The target is a polymerase nucleotidyl transferase domain-containing protein from Coriobacteriales.

Target sequence, possibly a single domain of the protein: MLQISTIRDAASRTAQKHGLAKVTLFGSHAQGDADDTSDVDLVIETSAPLGFARGAIYNELEQELGCPVDLIFGASNLYPFVRETYDREGVTLYEA

Starting antibody Fv, with the heavy chain (HC) and light chain (LC) each numbered sequentially: VH: QITLKESGPTLVKPTQTLTLTCTFSGFSLKHTLILISWIRQPPGKALEWLASINKDDKKFYNPSLKSRLTVTKDTSKNQVVLTMTNMDPVDTATYYCARWKNRAFDYWGQGTLVTVSS VL: DIQMTQSPSSLSTSVGDRVTITCRASQDIGLRLAWYQQKPGKAPKLLIYDADLLGSGVASRFSGSGSGTDFTFTISSLQPEDVATYFCQQGYEFEATFGQGTKLEIK

Predicted starting complex, target first:
Amino acid sequence: MLQISTIRDAASRTAQKHGLAKVTLFGSHAQGDADDTSDVDLVIETSAPLGFARGAIYNELEQELGCPVDLIFGASNLYPFVRETYDREGVTLYEA
Amino acid sequence: QITLKESGPTLVKPTQTLTLTCTFSGFSLKHTLILISWIRQPPGKALEWLASINKDDKKFYNPSLKSRLTVTKDTSKNQVVLTMTNMDPVDTATYYCARWKNRAFDYWGQGTLVTVSS
Amino acid sequence: DIQMTQSPSSLSTSVGDRVTITCRASQDIGLRLAWYQQKPGKAPKLLIYDADLLGSGVASRFSGSGSGTDFTFTISSLQPEDVATYFCQQGYEFEATFGQGTKLEIK
Repeated sequence: MLQISTIRDAASRTAQKHGLAKVTLFGSHAQGDADDTSDVDLVIETSAPLGFARGAIYNELEQELGCPVDLIFGASNLYPFVRETYDREGVTLYEA
Repeated sequence: QITLKESGPTLVKPTQTLTLTCTFSGFSLKHTLILISWIRQPPGKALEWLASINKDDKKFYNPSLKSRLTVTKDTSKNQVVLTMTNMDPVDTATYYCARWKNRAFDYWGQGTLVTVSS
Repeated sequence: DIQMTQSPSSLSTSVGDRVTITCRASQDIGLRLAWYQQKPGKAPKLLIYDADLLGSGVASRFSGSGSGTDFTFTISSLQPEDVATYFCQQGYEFEATFGQGTKLEIK
């Protein structure tokens, strides 16, 4: 079972490497009901477009965490029906 | 391994109701950002999204077809069911179920051709 | 709803050639565009999502670019197995809409 501290460490290293503005944990890991098969859901804020770095961020996080990750680039890209839950329950892992 | 499979009738008469079942495996519909969707493709034409459903029973329908469509799910069976009323020959198409994730359809069933004729 | 217009509707080119297909959205959709390959009698296969991210197991000769309203799909060196119809899809809304497709053939 991945711990939030492990996810935070991986997210912080990746965020520093790629100059990300903010990384927020969302979904089952943030709610405390994750299991060994749960994806790690992250919302990533940037000050500039990432371009090719988006693929690298996926690969690095999946390799470090040993599980699938779902990345949303910008909270504005969340579906409206999940945005309220995200605003309430999201756990900030990294902020520059 | 993620799979989806459509099942149901392949021939329907005009005015009848079509019921299709999508059975999926390799994942459970428990993720906030995953939907199971129905998409159809008339022969030689573009794909058309019909309906979607998520883990919380939130349902979304193509506005032009909304009055004819119902989507339901049985989470314990990993099944999603589409019902489409008042079928017409123009509804002849291959019907797919697919998984919506990251604003795209990343896994598709093989599709089932439904022919509507007398 | 958001209309997707693809260009060209068909093209015929040679093995090894660079292929470019464009897609235009009727409104700004950010990076929320996907590209699919569909072979006759088969379901679509996701190639590119979020404008330029490769789907799982997708060959590196496929790429995407663009943002806003104008998007480009590229095959860097056409292979015989790439004969198919290619579609774009906007993912800005749950009401996904698709381009009409581009039929790709080998001369």

All structures and binding effects described here are predicted by computation, and none has been measured.

Candidate 1 combines HC T32P/A104R with LC D50E, and the binder ends up with far better predicted binding than the start. In CDR-H1, HC Thr32 rests against target Val82, whereas proline lies against target Phe26 and Gly27 in a loop and Thr85 in a helix. In CDR-H3, HC Ala104 has no lasting contact, while arginine reaches target Asp70 and forms a salt bridge. In CDR-L2, LC Asp50 holds target Arg54 through a salt bridge and a backbone hydrogen bond, but glutamate only grazes it.

Elsewhere, HC His31 meets target Gly27, HC Leu35 meets target Phe81, and LC Arg32 loses its packing against target Asn77. HC Lys55 also comes close to target Arg88, another positive charge. The HC substitutions plausibly outweigh a cost on the LC, though neither can be credited alone. This candidate becomes the running best.

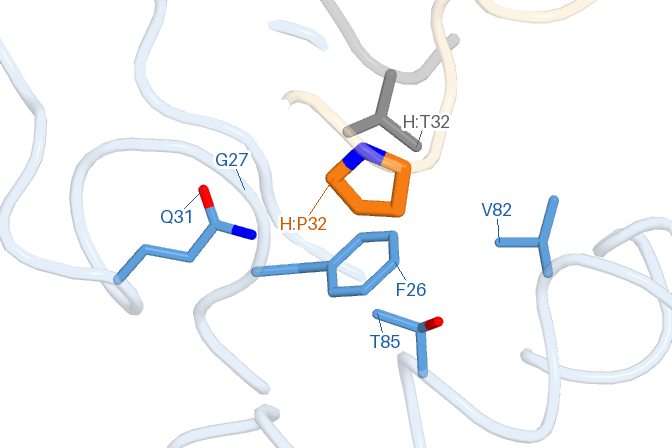
HC T32P with target Phe26, Gly27, Val82 and Thr85, showing the old side chain in gray, the new one in orange and target residues in blue. Only one of the repeated predictions is pictured each time, with dashes for its possible hydrogen bonds; the description keeps to bonds found in a majority of the models.

Candidate 2 is HC P32V, and per the model, binding moves neither up nor down relative to the running best. Valine keeps proline's contacts with target Phe26 and Thr85 and trades Gly27 for Val82. Further away, LC Glu50 gains a salt bridge to target Arg54. Valine and proline are both compact and nonpolar, so the tie suggests that this patch does not strictly require the ring. HC Pro32 stays.

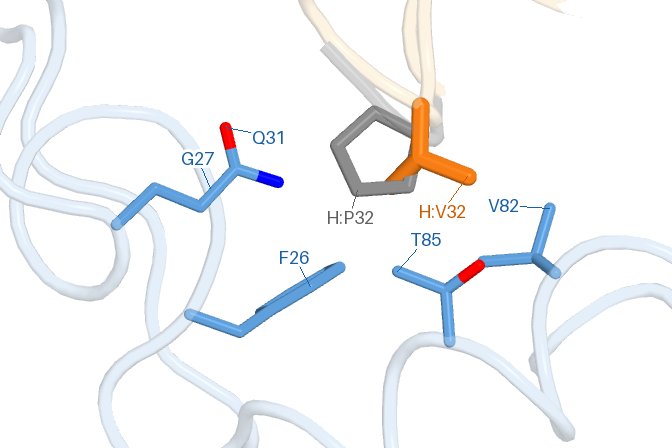
HC P32V beside target Phe26, Gly27, Val82 and Thr85.

Candidate 3, HC K30N, likely ties with the running best on predicted binding. The lysine sits in CDR-H1 at the edge of the interface, only brushing target Gln31 and Asp33, and asparagine does the same. With no salt bridge to that aspartate in the first place, removing the positive charge probably has little to cost. HC Lys30 is kept.

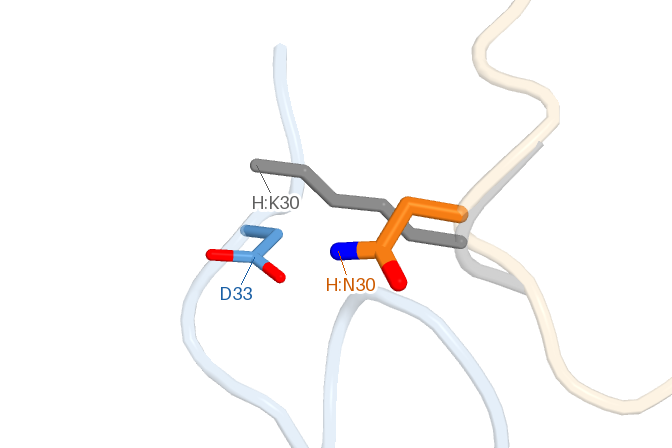
HC K30N near target Asp33.

In candidate 4, the modelled grip of the HC N102R variant on the target loosens sharply. HC Asn102 in CDR-H3 lies along a target strand, hydrogen bonding to Asp70 and the backbone of Leu71 and fitting against Asp70 and Ile72. Arginine keeps the backbone bond, lies along the same stretch and forms a salt bridge with target Asp70. These contacts look favorable and do not explain the drop. One possibility is crowding of bulk and positive charge, since HC Lys101 and Arg104 already pair with that aspartate. The substitution is dropped.

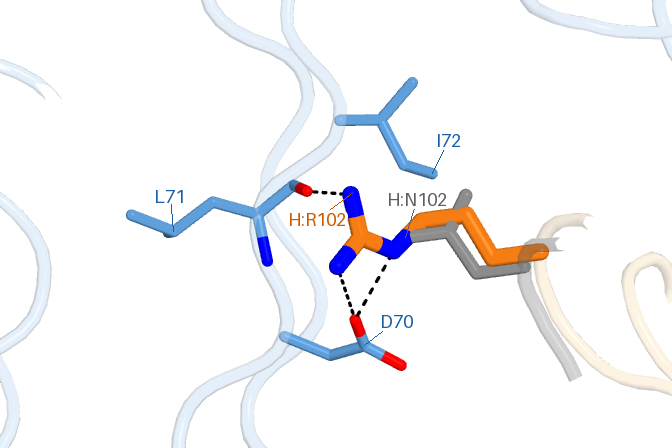
HC N102R with target Asp70, Leu71 and Ile72.

As for candidate 5, HC N102S, the binder ends up binding worse in the prediction. Serine loses asparagine's hydrogen bonds to target Asp70 and the Leu71 backbone, and only skims Asp70 and Ile72. HC Leu33 also loses contact with target Ile72. Serine is polar but probably too short to reach the strand, so reducing bulk is no remedy here. HC Asn102 remains.

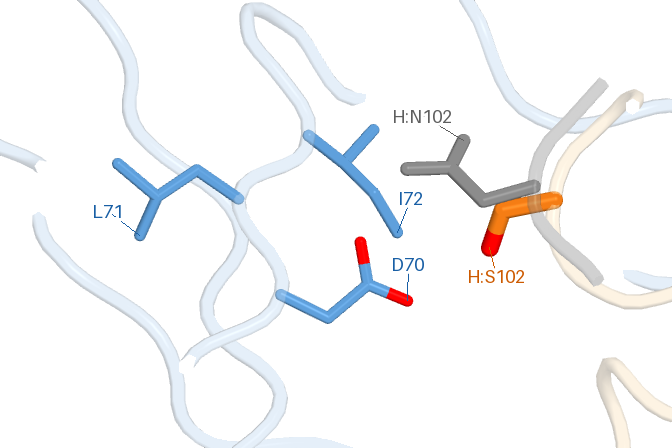
HC N102S alongside target Asp70, Leu71 and Ile72.

Candidate 6 joins HC K58F with LC L31D/D52Q, and computed binding moves neither up nor down from the running best. At HC position 58 in CDR-H2, phenylalanine leans on target Phe81, as lysine does. LC Leu31 in CDR-L1 hardly reaches target Arg54, and aspartate there forms a salt bridge with it. Meanwhile LC Asp52 gives up its own bridge to that arginine, leaving a glutamine that just brushes target Gly51 and Phe52. LC Glu50 gains a hydrogen bond and packing with target Tyr58.

The acidic partner for target Arg54 effectively moves from one loop to another. That may account for the tie, although the separate effects are unknown. None of these substitutions is carried forward.

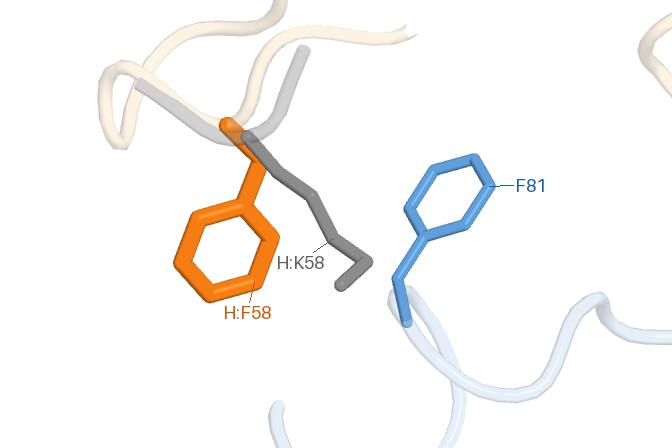
HC K58F next to target Phe81.

Against the running best, candidate 7, LC E50D, likely wins on predicted binding. Restoring the starting aspartate turns a glancing contact with target Arg54 into a salt bridge, and HC Arg103 gains a hydrogen bond to target Asn77. The charge is unchanged, so the inference is geometric: the shorter side chain seems to place its carboxylate better against this helical arginine. The result also suggests that the gain in candidate 1 comes from its HC pair. The running best now carries only HC T32P/A104R.

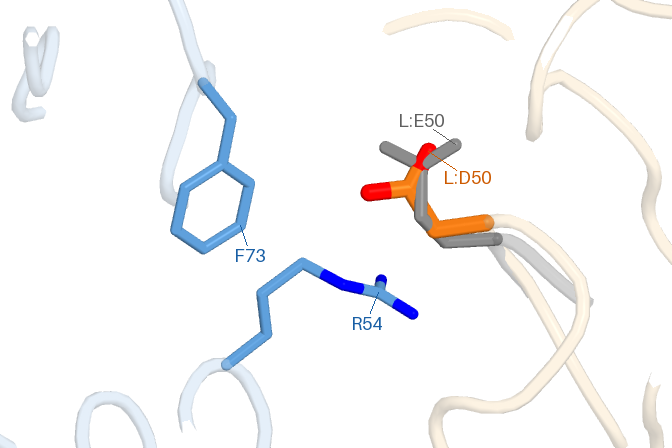
LC E50D with target Arg54 and Phe73.

In candidate 8, the predicted grip of the LC F94V variant tightens. LC Phe94 in CDR-L3 sits against target Tyr79 and Phe81, and valine touches the same rings, so the contacts alone do not explain the gain. A smaller branched side chain may keep the hydrophobic contact while fitting more easily beside these bulky aromatics. LC Val94 joins the running best.

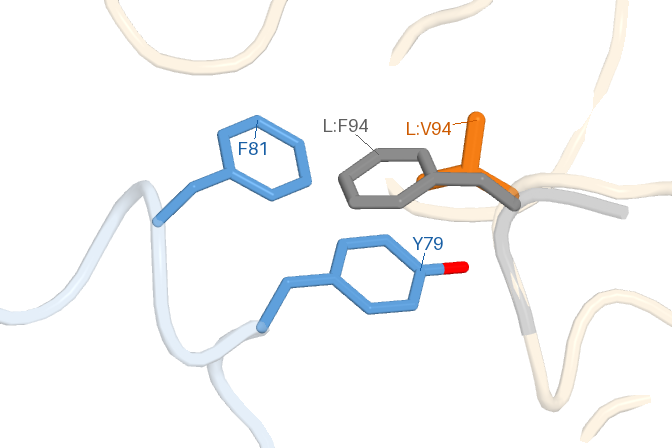
LC F94V beside target Tyr79 and Phe81.

With candidate 9, HC P32L, the binder ends up with weaker computed binding. Leucine keeps target Phe26 and Thr85 as neighbors and exchanges Gly27 for Val82. Valine makes the same exchange without penalty, so leucine's extra bulk is the likelier cause. HC Lys58 also comes away from target Phe81, which would fit a small displacement of the HC, while LC Asp50 gains a backbone hydrogen bond to target Arg54. HC Pro32 is retained.

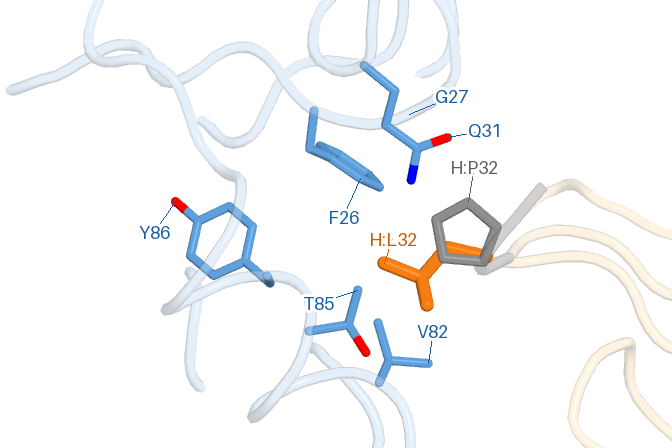
HC P32L among target Phe26, Gly27, Val82, Thr85 and Tyr86.

Candidate 10 repeats HC N102R, now with LC Asp50 and Val94 in place, and per the model, binding moves steeply downward from the running best. Arginine again replaces the hydrogen bond to target Asp70 with a salt bridge, keeps the bond to the Leu71 backbone and spreads over Leu71 and Ile72. The same result in both backgrounds points to a local problem that the contacts do not reveal, perhaps the crowding suggested earlier. HC Asn102 stays.

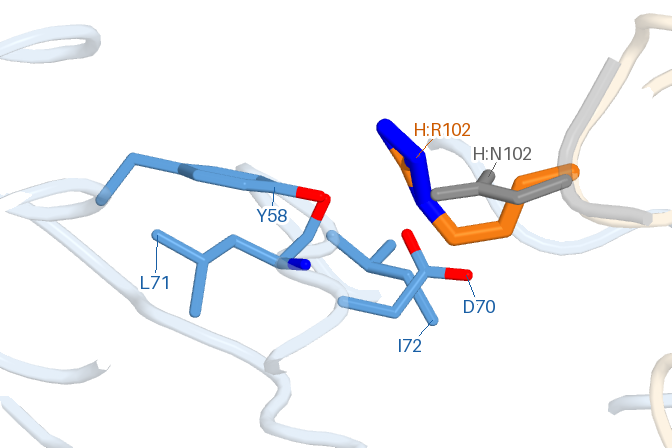
HC N102R with target Tyr58, Asp70, Leu71 and Ile72.

Candidate 11, HC L35F, likely loses to the running best on modelled binding. HC Leu35 in CDR-H1 rests on target Phe81, and phenylalanine does so too without finding a new partner. The only other change is that HC Lys55 moves away from target Arg88, which gives no evident reason for a loss. The larger, more rigid ring may fit poorly where other binder side chains already surround target Phe81. The running best keeps leucine.

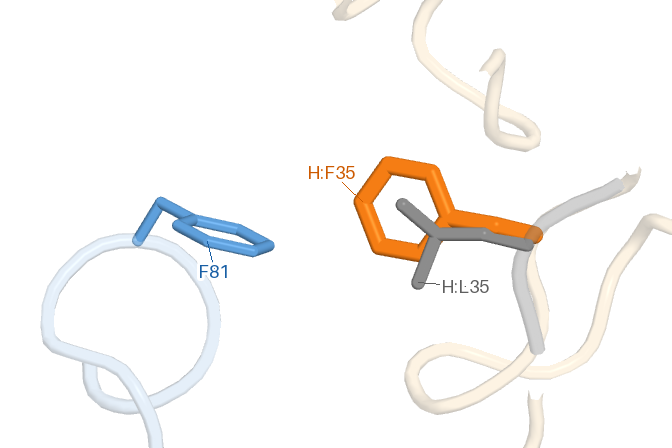
HC L35F next to target Phe81.

In candidate 12, the grip of the HC L33K variant is predicted to loosen. HC Leu33 in CDR-H1 nestles against the nonpolar target residues Phe26 and Val82. Lysine keeps those neighbors and adds salt bridges to target Asp41 and Asp70, and HC Lys30 gains a bridge to target Asp35. However, HC His31 loses its hydrogen bond to target Asp41, and HC Pro32 lifts off target Phe26 and Gly27. The new charge pairs probably fail to repay the disturbed loop and the cost of putting a charge in partly hydrophobic surroundings. The substitution is not kept.

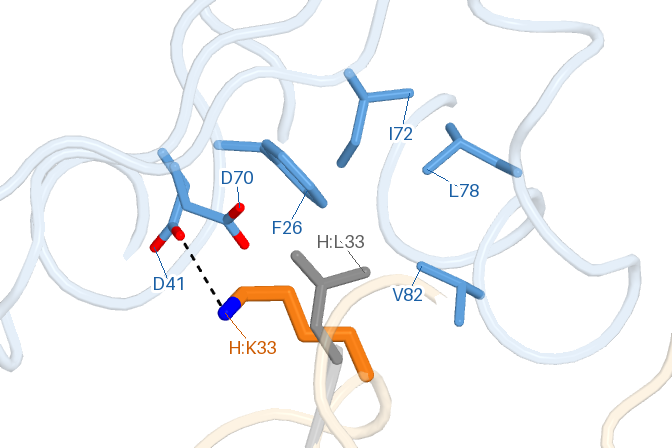
HC L33K among target Phe26, Asp41, Asp70, Ile72 and Val82.

As for candidate 13, HC R103N with LC G91V/E93W, predicted binding ends up worse. HC Arg103 in CDR-H3 hydrogen bonds to target Asn77, including its backbone, and to Tyr79, while also lying against that tyrosine. The shorter asparagine keeps only a faint contact with it. In CDR-L3, LC Val91 preserves glycine's backbone hydrogen bond to target Tyr79, and LC Trp93 remains as peripheral as the glutamate it replaces. LC Arg32 gains a bond to the backbone of target Asn77.

Losing the HC Arg103 network is the most visible cost, but the substitutions are not tested separately and any of them could contribute. All are set aside.

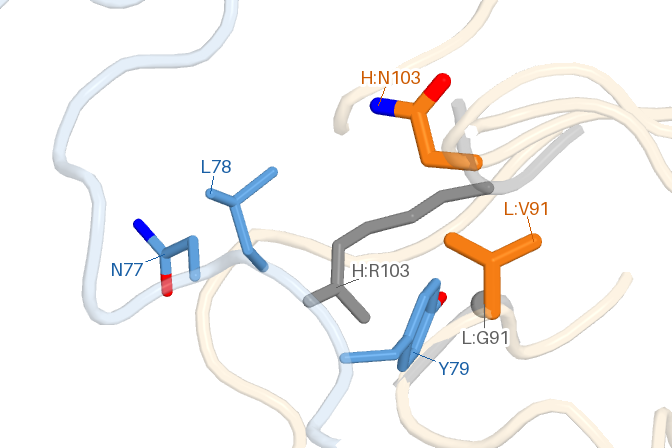
HC R103N and LC G91V with target Asn77, Leu78 and Tyr79.

Candidate 14 is HC N54Y, and per the model, binding moves upward relative to the running best. HC Asn54 in CDR-H2 scarcely reaches target Phe81, whereas tyrosine settles against it. The adjacent HC Lys55 now touches and hydrogen bonds to target Thr85, and HC Leu33 gains contact with target Asp41. The ring probably fills unused space beside the target helix. That would distinguish it from HC L35F, where a ring replaces a side chain already in contact. HC Tyr54 enters the running best.

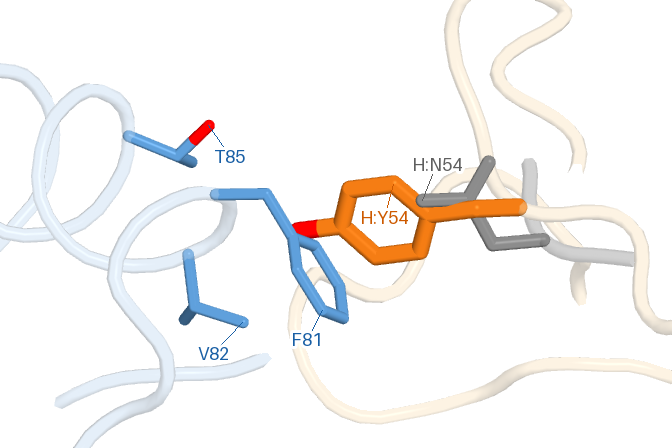
HC N54Y beside target Phe81, Val82 and Thr85.

Against the running best, candidate 15, HC N102K, likely loses on computed binding. Lysine swaps asparagine's hydrogen bond to target Asp70 for a salt bridge, keeps the Leu71 backbone bond and the Ile72 contact, and adds a hydrogen bond to target Tyr58. As with arginine, apparently good contacts accompany a loss, though a less severe one. A long cation seems unsuited to a spot already flanked by HC Lys101 and Arg104. HC Asn102 is kept.

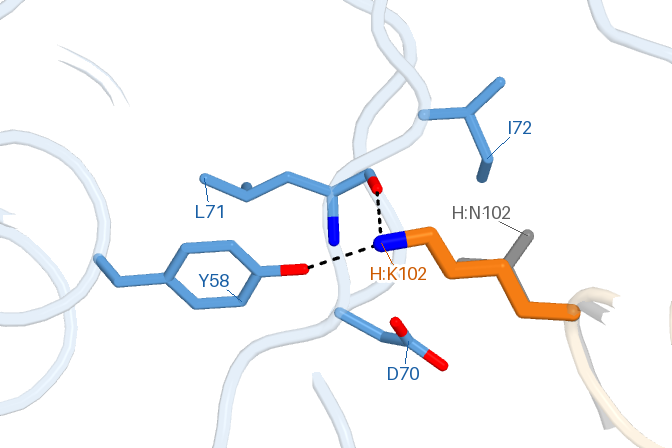
HC N102K with target Tyr58, Asp70, Leu71 and Ile72.

In candidate 16, the modelled grip of the HC P32A variant loosens. Alanine still meets target Phe26 and Thr85, but it loses Gly27 without picking up Val82 as valine does. With valine tying and both leucine and alanine losing, the site appears to prefer an intermediate size, and alanine probably fills too little of it. HC Pro32 stays.

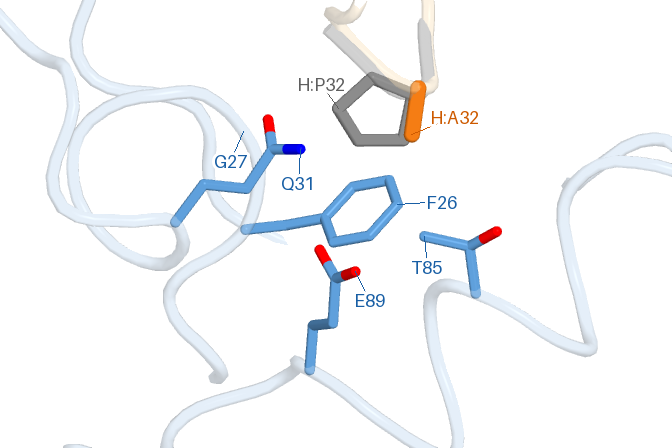
HC P32A near target Phe26, Gly27, Gln31 and Thr85.

With candidate 17, HC K101N, the binder is expected to end up binding worse. HC Lys101 in CDR-H3 forms salt bridges with a cluster of target aspartates, Asp39, Asp41 and Asp70. Asparagine is shorter and neutral, and only grazes the last of them. HC His31 also loses contact with target Ser28, and HC Leu33 with target Asp41 and Ile72. The loss probably reflects the removal of a well-placed countercharge from this acidic patch. HC Lys101 remains.

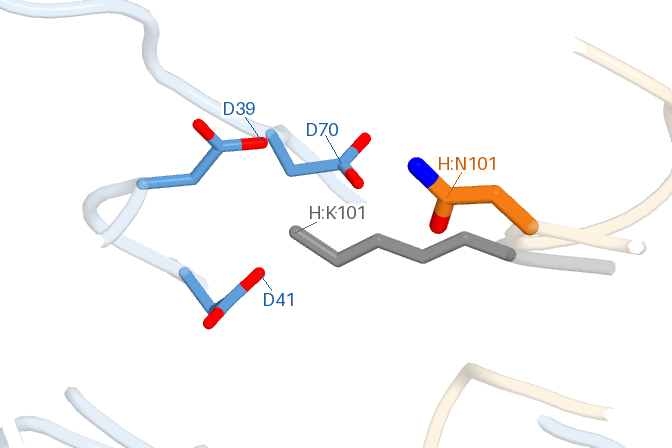
HC K101N with target Asp39, Asp41 and Asp70.

Candidate 18 is HC K101H, and predicted binding moves downward from the running best. Histidine touches target Asp70 and hydrogen bonds to it, but reproduces none of lysine's salt bridges. HC His31 again parts from target Ser28, and HC Leu33 from target Asp41. Histidine is mostly uncharged at neutral pH and has less reach, so both substitutions here suggest a need for a long, positive side chain. The running best is unchanged.

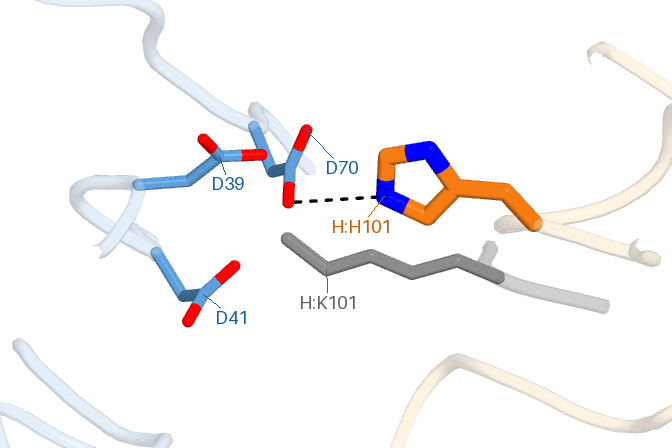
HC K101H beside target Asp39, Asp41 and Asp70.

The best design overall is candidate 14, which differs from the start by HC T32P/N54Y/A104R and LC F94V. Its predicted binding is far better than that of the starting Fv, and its interface is modelled with confidence.

Final sequence: VH: QITLKESGPTLVKPTQTLTLTCTFSGFSLKHPLILISWIRQPPGKALEWLASIYKDDKKFYNPSLKSRLTVTKDTSKNQVVLTMTNMDPVDTATYYCARWKNRRFDYWGQGTLVTVSS VL: DIQMTQSPSSLSTSVGDRVTITCRASQDIGLRLAWYQQKPGKAPKLLIYDADLLGSGVASRFSGSGSGTDFTFTISSLQPEDVATYFCQQGYEVEATFGQGTKLEIK

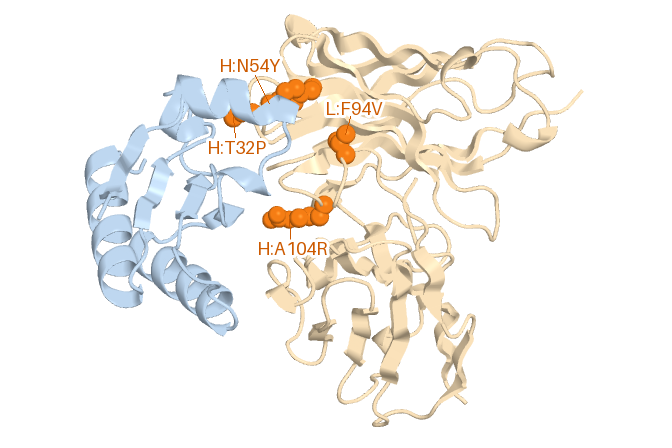
The whole final complex, with the target in pale blue, the binder in pale orange and the side chains that differ from the start as orange spheres.

The predictions favor a binder that meets the target's acidic patch of Asp39, Asp41 and Asp70 with carefully placed positive charge. HC Lys101 spans the patch, and HC Arg104 adds a salt bridge, though its benefit is seen only together with HC T32P. Between them, HC position 102 does best with neutral asparagine, which hydrogen bonds to the target strand. Near target Phe26, the preference is for nonpolar side chains of matched size: proline or valine at HC position 32 and leucine at HC position 33.

Around target Tyr79 and Phe81, the predictions favor an aromatic ring at HC position 54, but the aliphatic HC Leu35 and LC Val94 over phenylalanine. HC Trp100 and Phe60 also line this surface, although neither is varied, and HC Arg103 appears worth keeping for its hydrogen bonds to target Asn77 and Tyr79. Target Arg54 suits an acidic partner on the LC, supplied by Asp52 in the final model, and aspartate is preferred to glutamate at LC position 50.

The changes to avoid, on these predictions, are removing the charge at HC position 101, putting a long cation or a short serine at 102, placing lysine at 33, and overfilling or underfilling 32. A new salt bridge does not by itself improve predicted binding to this target, and it seems to help only when the side chain also fits its site.